# Mutating a minibinder against a BACON domain-containing protein

The target is a BACON domain-containing protein from Bacteroidales.

Target sequence: MKLLKYGFCLLAIAAPAVACTREDGDWDPIKTDCWEITVPPQGGSAGVTMKNYKGWWISTVQYEAKGENRMIHGEDFGFMKFENEWYEIVVPSESPNKLYVALKESDGREPRKIDVVMTVGNAFAKIGITQGSALLTAPNE

Starting minibinder: NLSRSLKIILRSKKQTVIIEFKDNRLRGKIIDKKGNIRESHTRAKTIEQAKELAKRFILSIKDYNPSEYDIETIEKEEEEQ

Predicted structure:
């Protein structure tokens, strides 16, 4: 089984009160062209394409800032675009099966990571984004 | 204060899809010809968020083609007691 290639789809987000009329497992798992994005310390942009549904939305964004782990839910930013001082993620209206990611240059000593959970309702996909530190790649002087 | 709700019904020869927003929850149901039901639930803070999510949920219908569906939309505003 290829469980290690996919993040867990946690059906626990779906309300359990409706399970008796539902055919569990009828939702096809989300398929994408990639699950992990690496962005260089200088910054950069990348995209993910979902292959088997025509549209998705951002369920949660999890990242570390100043030593604190933050989790932001889609209803707090409107599901389609989240941005802060060092990154932006967006599901564009013209390409609703895509997720675009843009990160600014890193100025810290530690790698940065963002975990984005995408959904089509009852199926979920985790997209991991990692950026290295500019200080770790600086040449010795 | 007014409460707002939204209901969208999509009917085709293959299935009926019902999307309802009320009380900060968006519920989606897909009901096939045999009566099997698939459901999902998502929180949304506003009807504007719910409308955007409804568009994406409709796009998640397998092989969605809008010409195959008869679509009815009902939007209400009601005074809270």

Every structure and binding outcome here is a computed prediction, and none has been measured in the lab.

1. Should we worry that R43M+Q49M might wreck binding? Binder R43, on the fourth strand, forms a salt bridge with target E75. Binder Q49, in the helix, hydrogen-bonds to that glutamate's backbone and rests against target E75, G78 and F79. Yes, predicted binding falls sharply, and the complex can no longer be modelled with confidence. Methionine can replace neither polar interaction, though we can't separate the two mutations' effects.

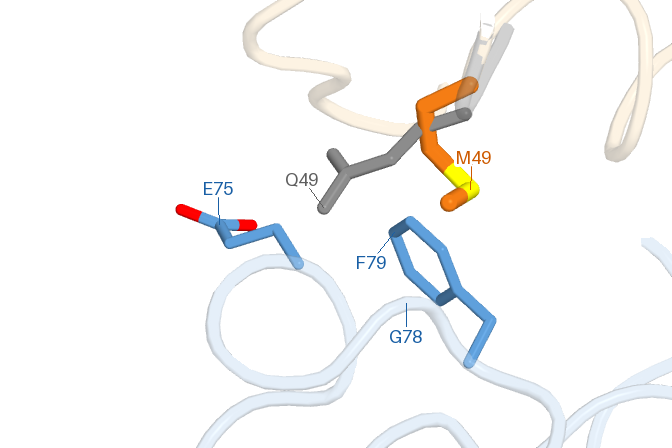
Q49M near target E75, G78 and F79, with the old side chain in gray, the new one in orange and target residues in blue. Throughout, dashed lines are the polar contacts of just the one model drawn; the text counts only contacts that most of the models share.

2. Does Q49A alone do anything to binding? The parent, our best design so far, is still the starting sequence, with its glutamine reaching target E75, G78 and F79. Yes, it weakens predicted binding. Alanine touches only F79, which suggests that the glutamine's reach and its hydrogen bond to the backbone both have value.

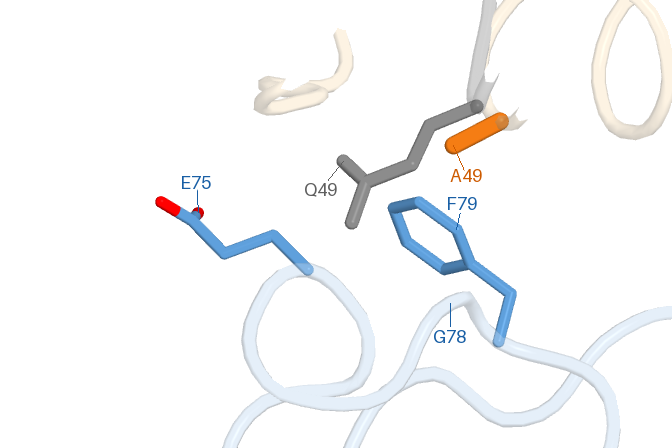
Q49A with target E75, G78 and F79.

3. Does S60F improve or worsen binding? Binder S60 is a small helix residue lying against target V120. It worsens predicted binding severely, and no reliable bound arrangement emerges. A phenyl ring is probably too bulky for the space the serine occupies.

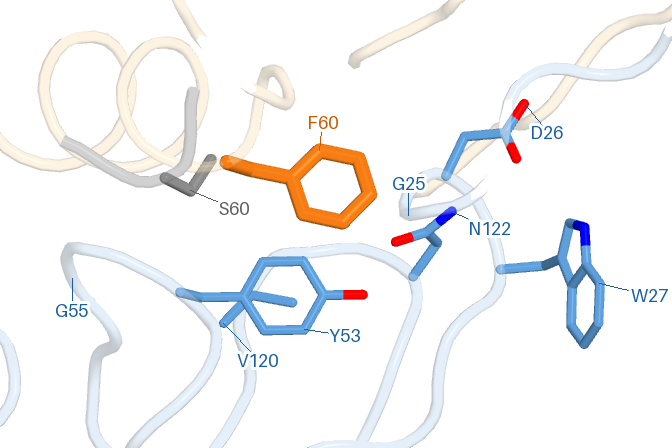
S60F among target residues including W27, Y53, G55 and V120.

4. If we only have budget for improvements, does K45N qualify? Binder K45 sits in the loop before the helix, touching target E75 and forming a salt bridge with target D76. It doesn't; predicted binding is flat. Asparagine gives up D76 but hydrogen-bonds to the backbone of E75, apparently an even trade. The parent keeps its lysine.

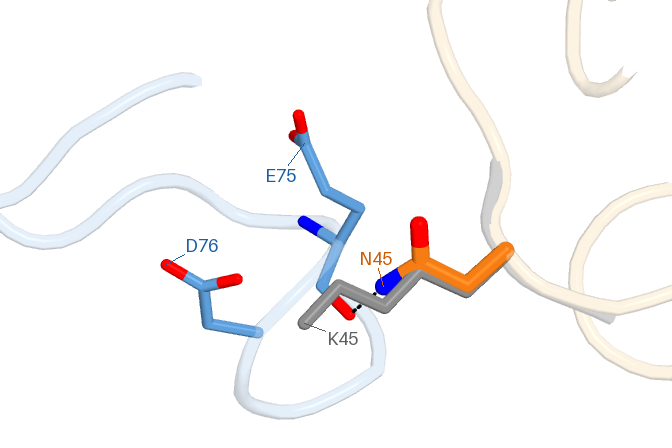
K45N beside target E75 and D76.

5. What's the binding outcome of R56W? In the binder's helix, R56 lies against target W57 and M80. The prediction is a large reduction, with no trustworthy pose to inspect. Those greasy neighbours might seem to suit tryptophan, but its rigid rings probably cannot fit where a flexible arginine does.

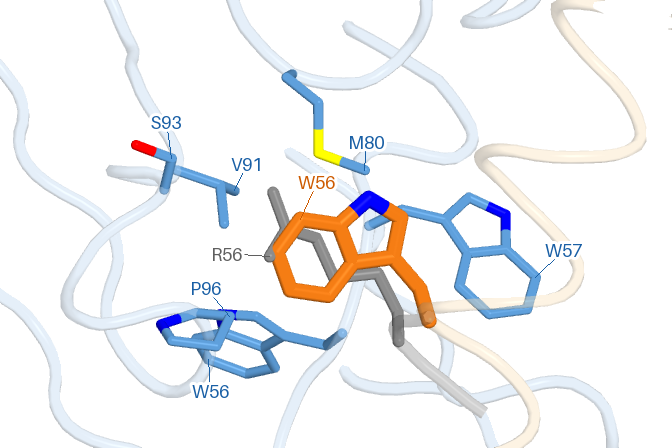
R56W with target residues including W56, W57, M80 and P96.

6. Is there reason to fear that E39Y will hurt binding? Binder E39, on the fourth strand, only grazes target W27 and N122. No, it seems to leave predicted binding alone, so the parent stays. Tyrosine meets target D24, and its backbone hydrogen-bonds to W27 and N122. Any residue could offer those backbone atoms, so the ring may add little.

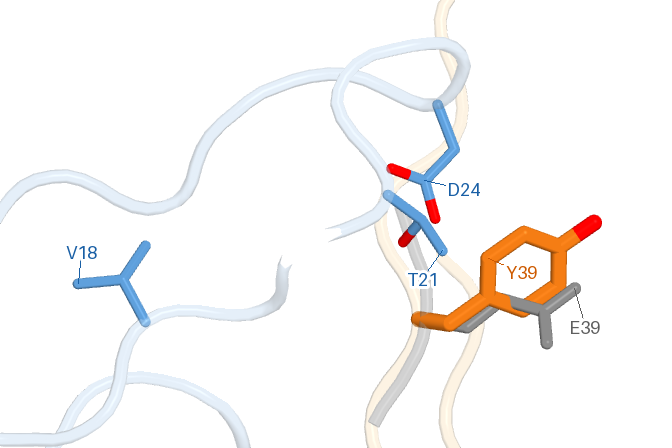
E39Y near target V18, T21 and D24.

7. Does L53S make any difference? Binder L53 extends from the helix onto target W57 and F79. Yes, it greatly weakens predicted binding, leaving the binder's placement uncertain. Leucine is well suited to covering two aromatic side chains, and a short, polar serine would likely leave a gap in this hydrophobic patch.

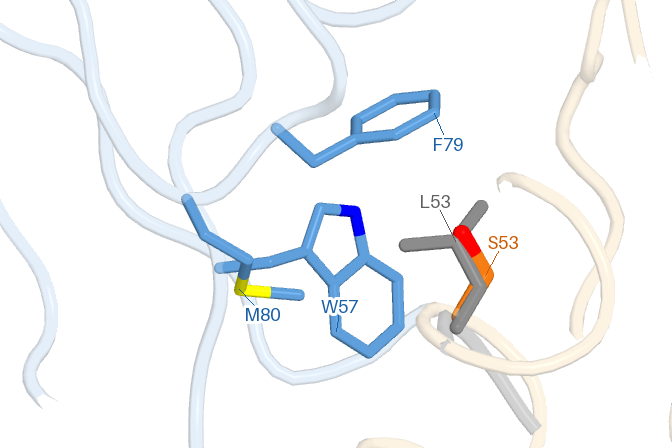
L53S laid onto the parent's pose, with target W57, F79 and M80.

8. Will S40E help binding or harm it? On the binder's fourth strand, S40 nestles against target G121 and N122. It harms predicted binding. Glutamate keeps G121 but loses N122, and a new contact between binder I30 and target W27 doesn't compensate. This close approach to the target probably suits a small, uncharged side chain.

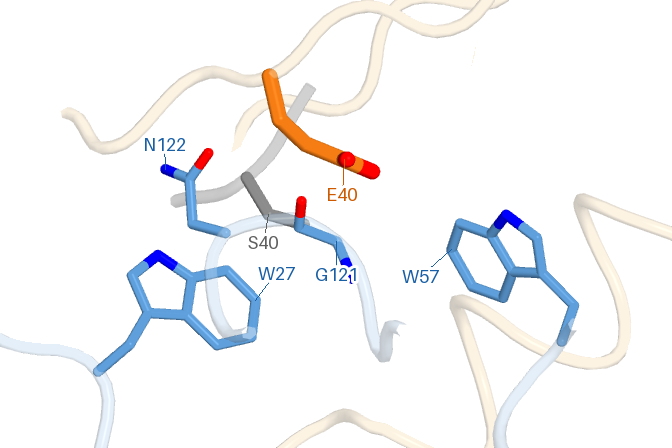
S40E with target W27, W57, G121 and N122.

9. Would A44V earn a place in a budget reserved for better binders? Binder A44, in the loop, makes only glancing contact with target E75 and F79. It would; predicted binding goes up, and this becomes the parent. Valine settles against F79, plausibly filling space that alanine leaves empty beside the ring. The model also gains a salt bridge between binder K62 and target D28, which may contribute.

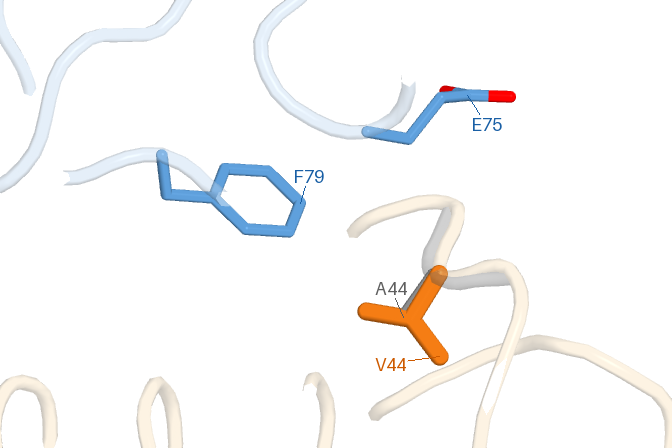
A44V next to target E75 and F79.

10. What comes of S60F now that V44 is in place? In this parent, binder S60 touches target V120 and hydrogen-bonds to its backbone. The result is a large predicted reduction. The ring reaches target W27, Y53 and V120, but binder F57 loses target W57. Binder L59 also loses target G55 and its backbone hydrogen bond to target K54. The ring seems to make room for itself at its neighbours' expense.

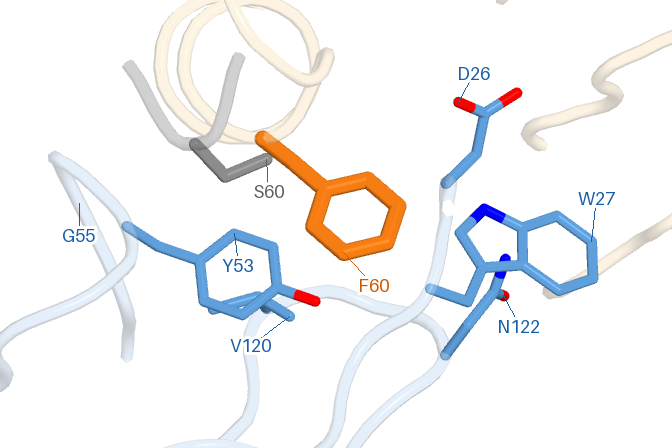
S60F on the V44 parent, with target residues including W27, Y53 and V120.

11. Should we be nervous about R38W? Binder R38, on the fourth strand, lies against target G25 and W27 and hydrogen-bonds to the backbone of target D26. Yes, binding is predicted to worsen. Tryptophan touches target R22 and D26, giving up W27 and the hydrogen bond. This target loop appears to prefer a slender, flexible hydrogen-bond donor.

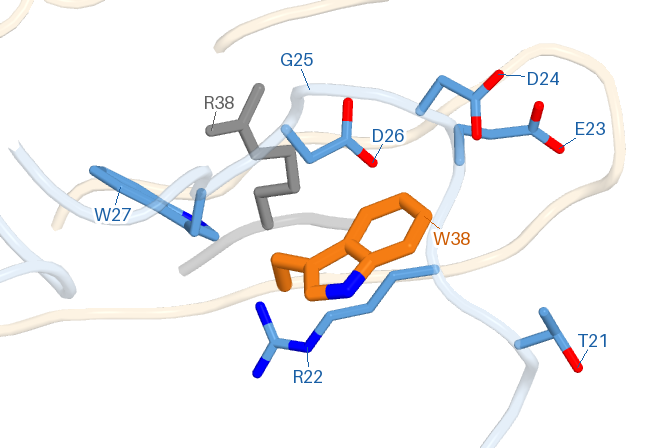
R38W along the target stretch from T21 to W27.

12. Does E39I+R43K shift binding at all? In this parent, binder E39 makes a backbone hydrogen bond to target N122, while binder R43 just brushes target E75 and F79. Not really; the prediction is neutral and neither is kept. The isoleucine's backbone bonds to target D24 instead, and the lysine rests against E75. Keeping a positive charge near that glutamate may explain why the swap at 43 is tolerated.

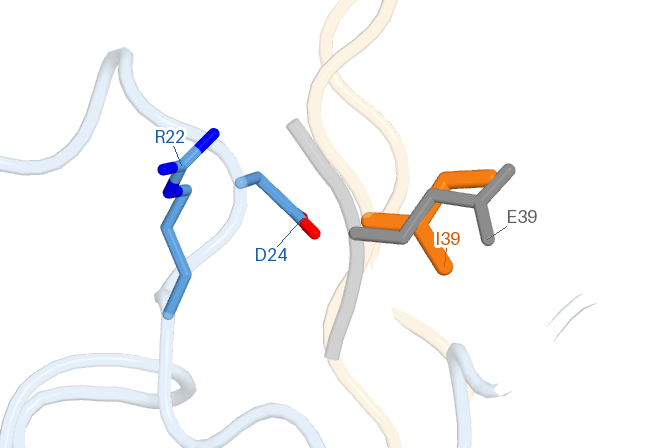
E39I near target R22 and D24.

13. Is E39M better or worse for binding? The parent's E39 still engages target N122 through its backbone. Neither; it looks neutral in the model, and the parent stands. Methionine hardly reaches N122. With tyrosine and isoleucine also tolerated, the side chain here seems to matter little.

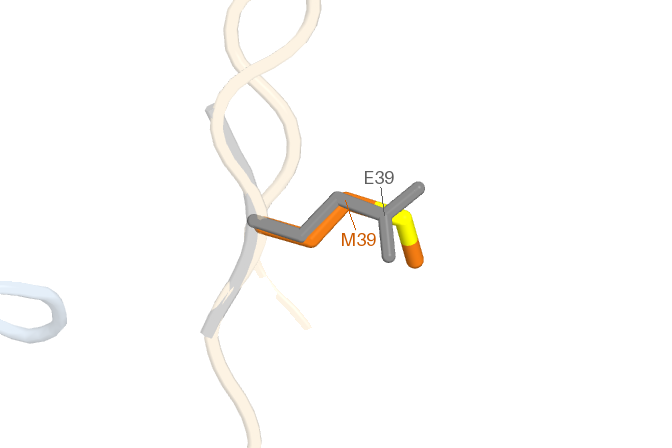
E39M with the parent laid onto the new pose and no target residue close enough to draw.

14. If only gains are worth paying for, does T42I make the cut? Binder T42, on the fourth strand, leans on target F79. It doesn't; predicted binding is about level, and threonine stays. Isoleucine reaches target W57 as well as F79, and the contacts don't explain why that brings no benefit.

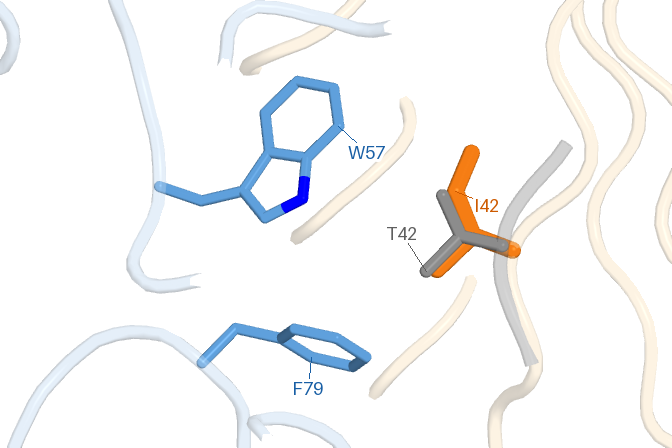
T42I with target W57 and F79.

15. What does R38K+R56N do to binding? Binder R38 touches target G25 and W27 and bonds to the backbone of target D26, while binder R56 spans target W57, M80 and P96. The prediction is an improvement, and both mutations enter the parent. Lysine preserves the D26 bond and lies against D26 and W27. Asparagine tucks against target G55 and W57 and hydrogen-bonds to the backbone of target W56, although binder L59 loses G55. That new bond is a plausible source of the gain, but neither mutation is tested alone.

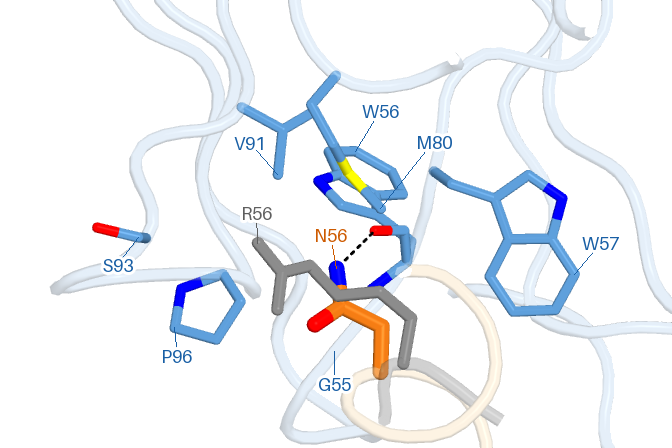
R56N with target residues including G55, W56, W57 and M80.

16. Should we expect trouble from S60F alongside K38 and N56? Binder S60 again rests against target V120. Yes, binding is predicted to worsen drastically. Phenylalanine contacts target W27, W57 and V120, and binder K45 gains contact with target D76. However, binder Q49 slips off target G78, and binder L59 loses its backbone bond to target K54. A third failure on a third parent points to the ring itself fitting poorly.

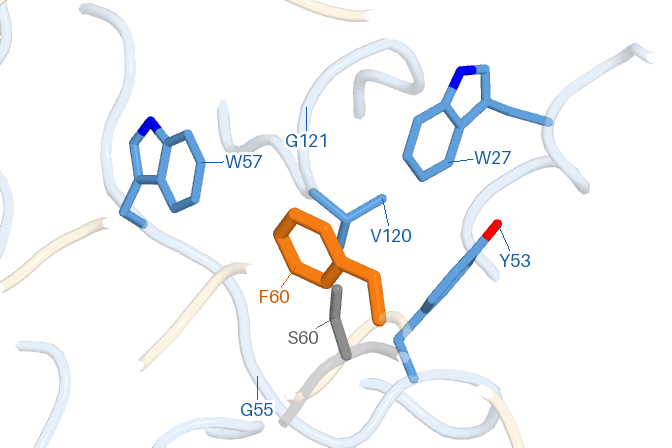
S60F with the parent laid onto the new pose, near target residues including W27, W57 and V120.

17. Does K45E+L59M have any effect? Binder K45 touches target E75 and forms a salt bridge with target D76. Binder L59, in the helix, contacts target K54 and P96 and bonds to K54 backbone to backbone. Yes, the pair weakens predicted binding. Methionine keeps those contacts and adds a backbone bond to target G55, but glutamate puts a negative charge beside D76. Binder R43 also loses a salt bridge to E75, and binder N56 trades target W57 for M80. Since neutral asparagine is tolerated at 45, repulsion is the likeliest culprit, though L59M could share the blame.

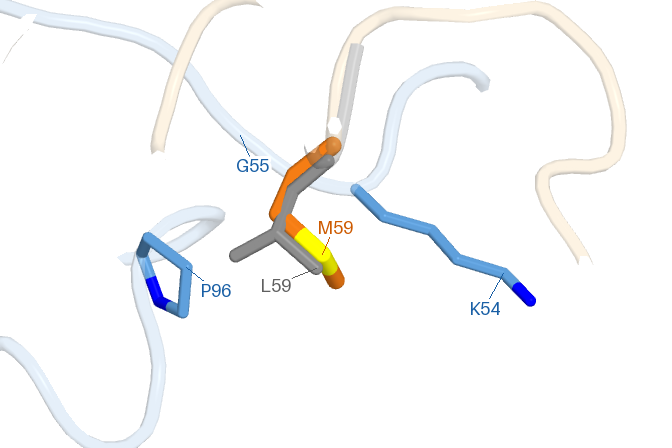
L59M with target K54, G55 and P96.

18. Does S60N raise or lower binding? The parent's serine contacts target V120. It raises predicted binding, giving us a new parent. Asparagine lies against target Y53 and hydrogen-bonds to the backbones of target K54 and G55. Binder L59 lets go of K54, and binder F57 leaves target W57. Phenylalanine causes similar losses in step 10, so the difference is probably that a compact amide repays them with hydrogen bonds of its own.

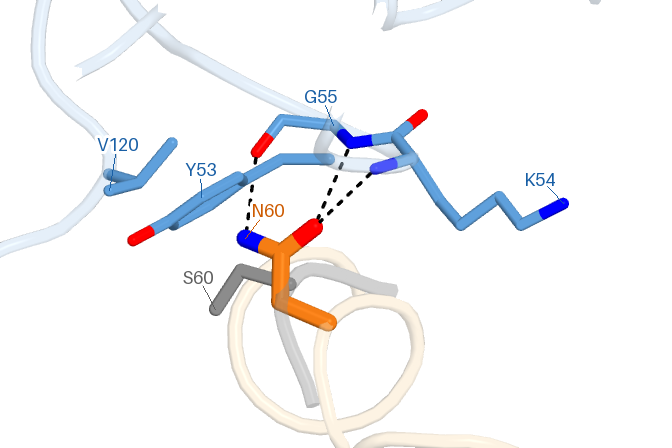
S60N with target Y53, K54, G55 and V120.

19. On a budget that covers only improvements, does K38N+N60S qualify? Binder K38 touches target D26 and W27 and bonds to the D26 backbone. Binder N60 touches target Y53 and bonds to the backbone at target K54 and G55. It doesn't; predicted binding goes down, and the parent is retained. N38 hydrogen-bonds to target W27 and N122, serine returns to target V120, and binder F57 and L59 recover what they lose in step 18. Meanwhile, binder S40 loses N122, and binder N56 loses its packing against target G55 and W57. Undoing S60N could account for the decline, so the effect of K38N is unclear.

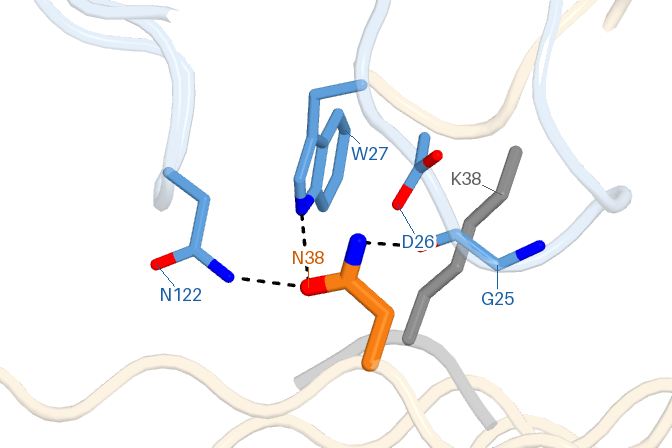
K38N near target G25, D26, W27 and N122.

The best design is the one from step 18, carrying R38K+A44V+R56N+S60N. Its interface is modelled with confidence, and it is predicted to bind far better than the starting minibinder.

Final sequence: NLSRSLKIILRSKKQTVIIEFKDNRLRGKIIDKKGNIKESHTRVKTIEQAKELAKNFILNIKDYNPSEYDIETIEKEEEEQ

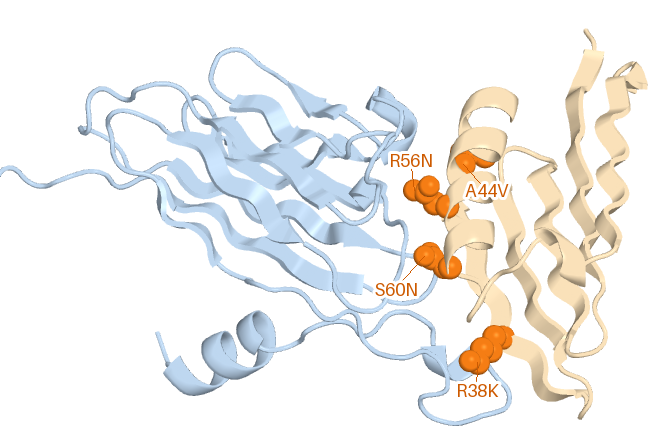
The final complex, with the target in pale blue, the binder in pale orange and the side chains that differ from the start as orange spheres.

The predictions favor a binder that covers the target's aromatic residues with well-fitted hydrophobic side chains. Binder L53 sits on target W57 and F79, V44 adds to the cover on F79, and F57 meets target W27. Around that core, they favor polar side chains that reach the target's backbone: binder Q49 to target E75, K38 to target D26, and the compact N56 and N60 to the target loop from K54 to W56.

Near the target's acidic E75 and D76, the models favor positive residues at binder positions 43 and 45, with a neutral amide also acceptable at 45. Position 40 does better with serine than glutamate, while 39 is permissive and 42 accepts threonine or isoleucine. The changes to avoid, on these predictions, are large aromatics at 38, 56 or 60, shrinking L53 or Q49, and probably a negative charge facing target D76.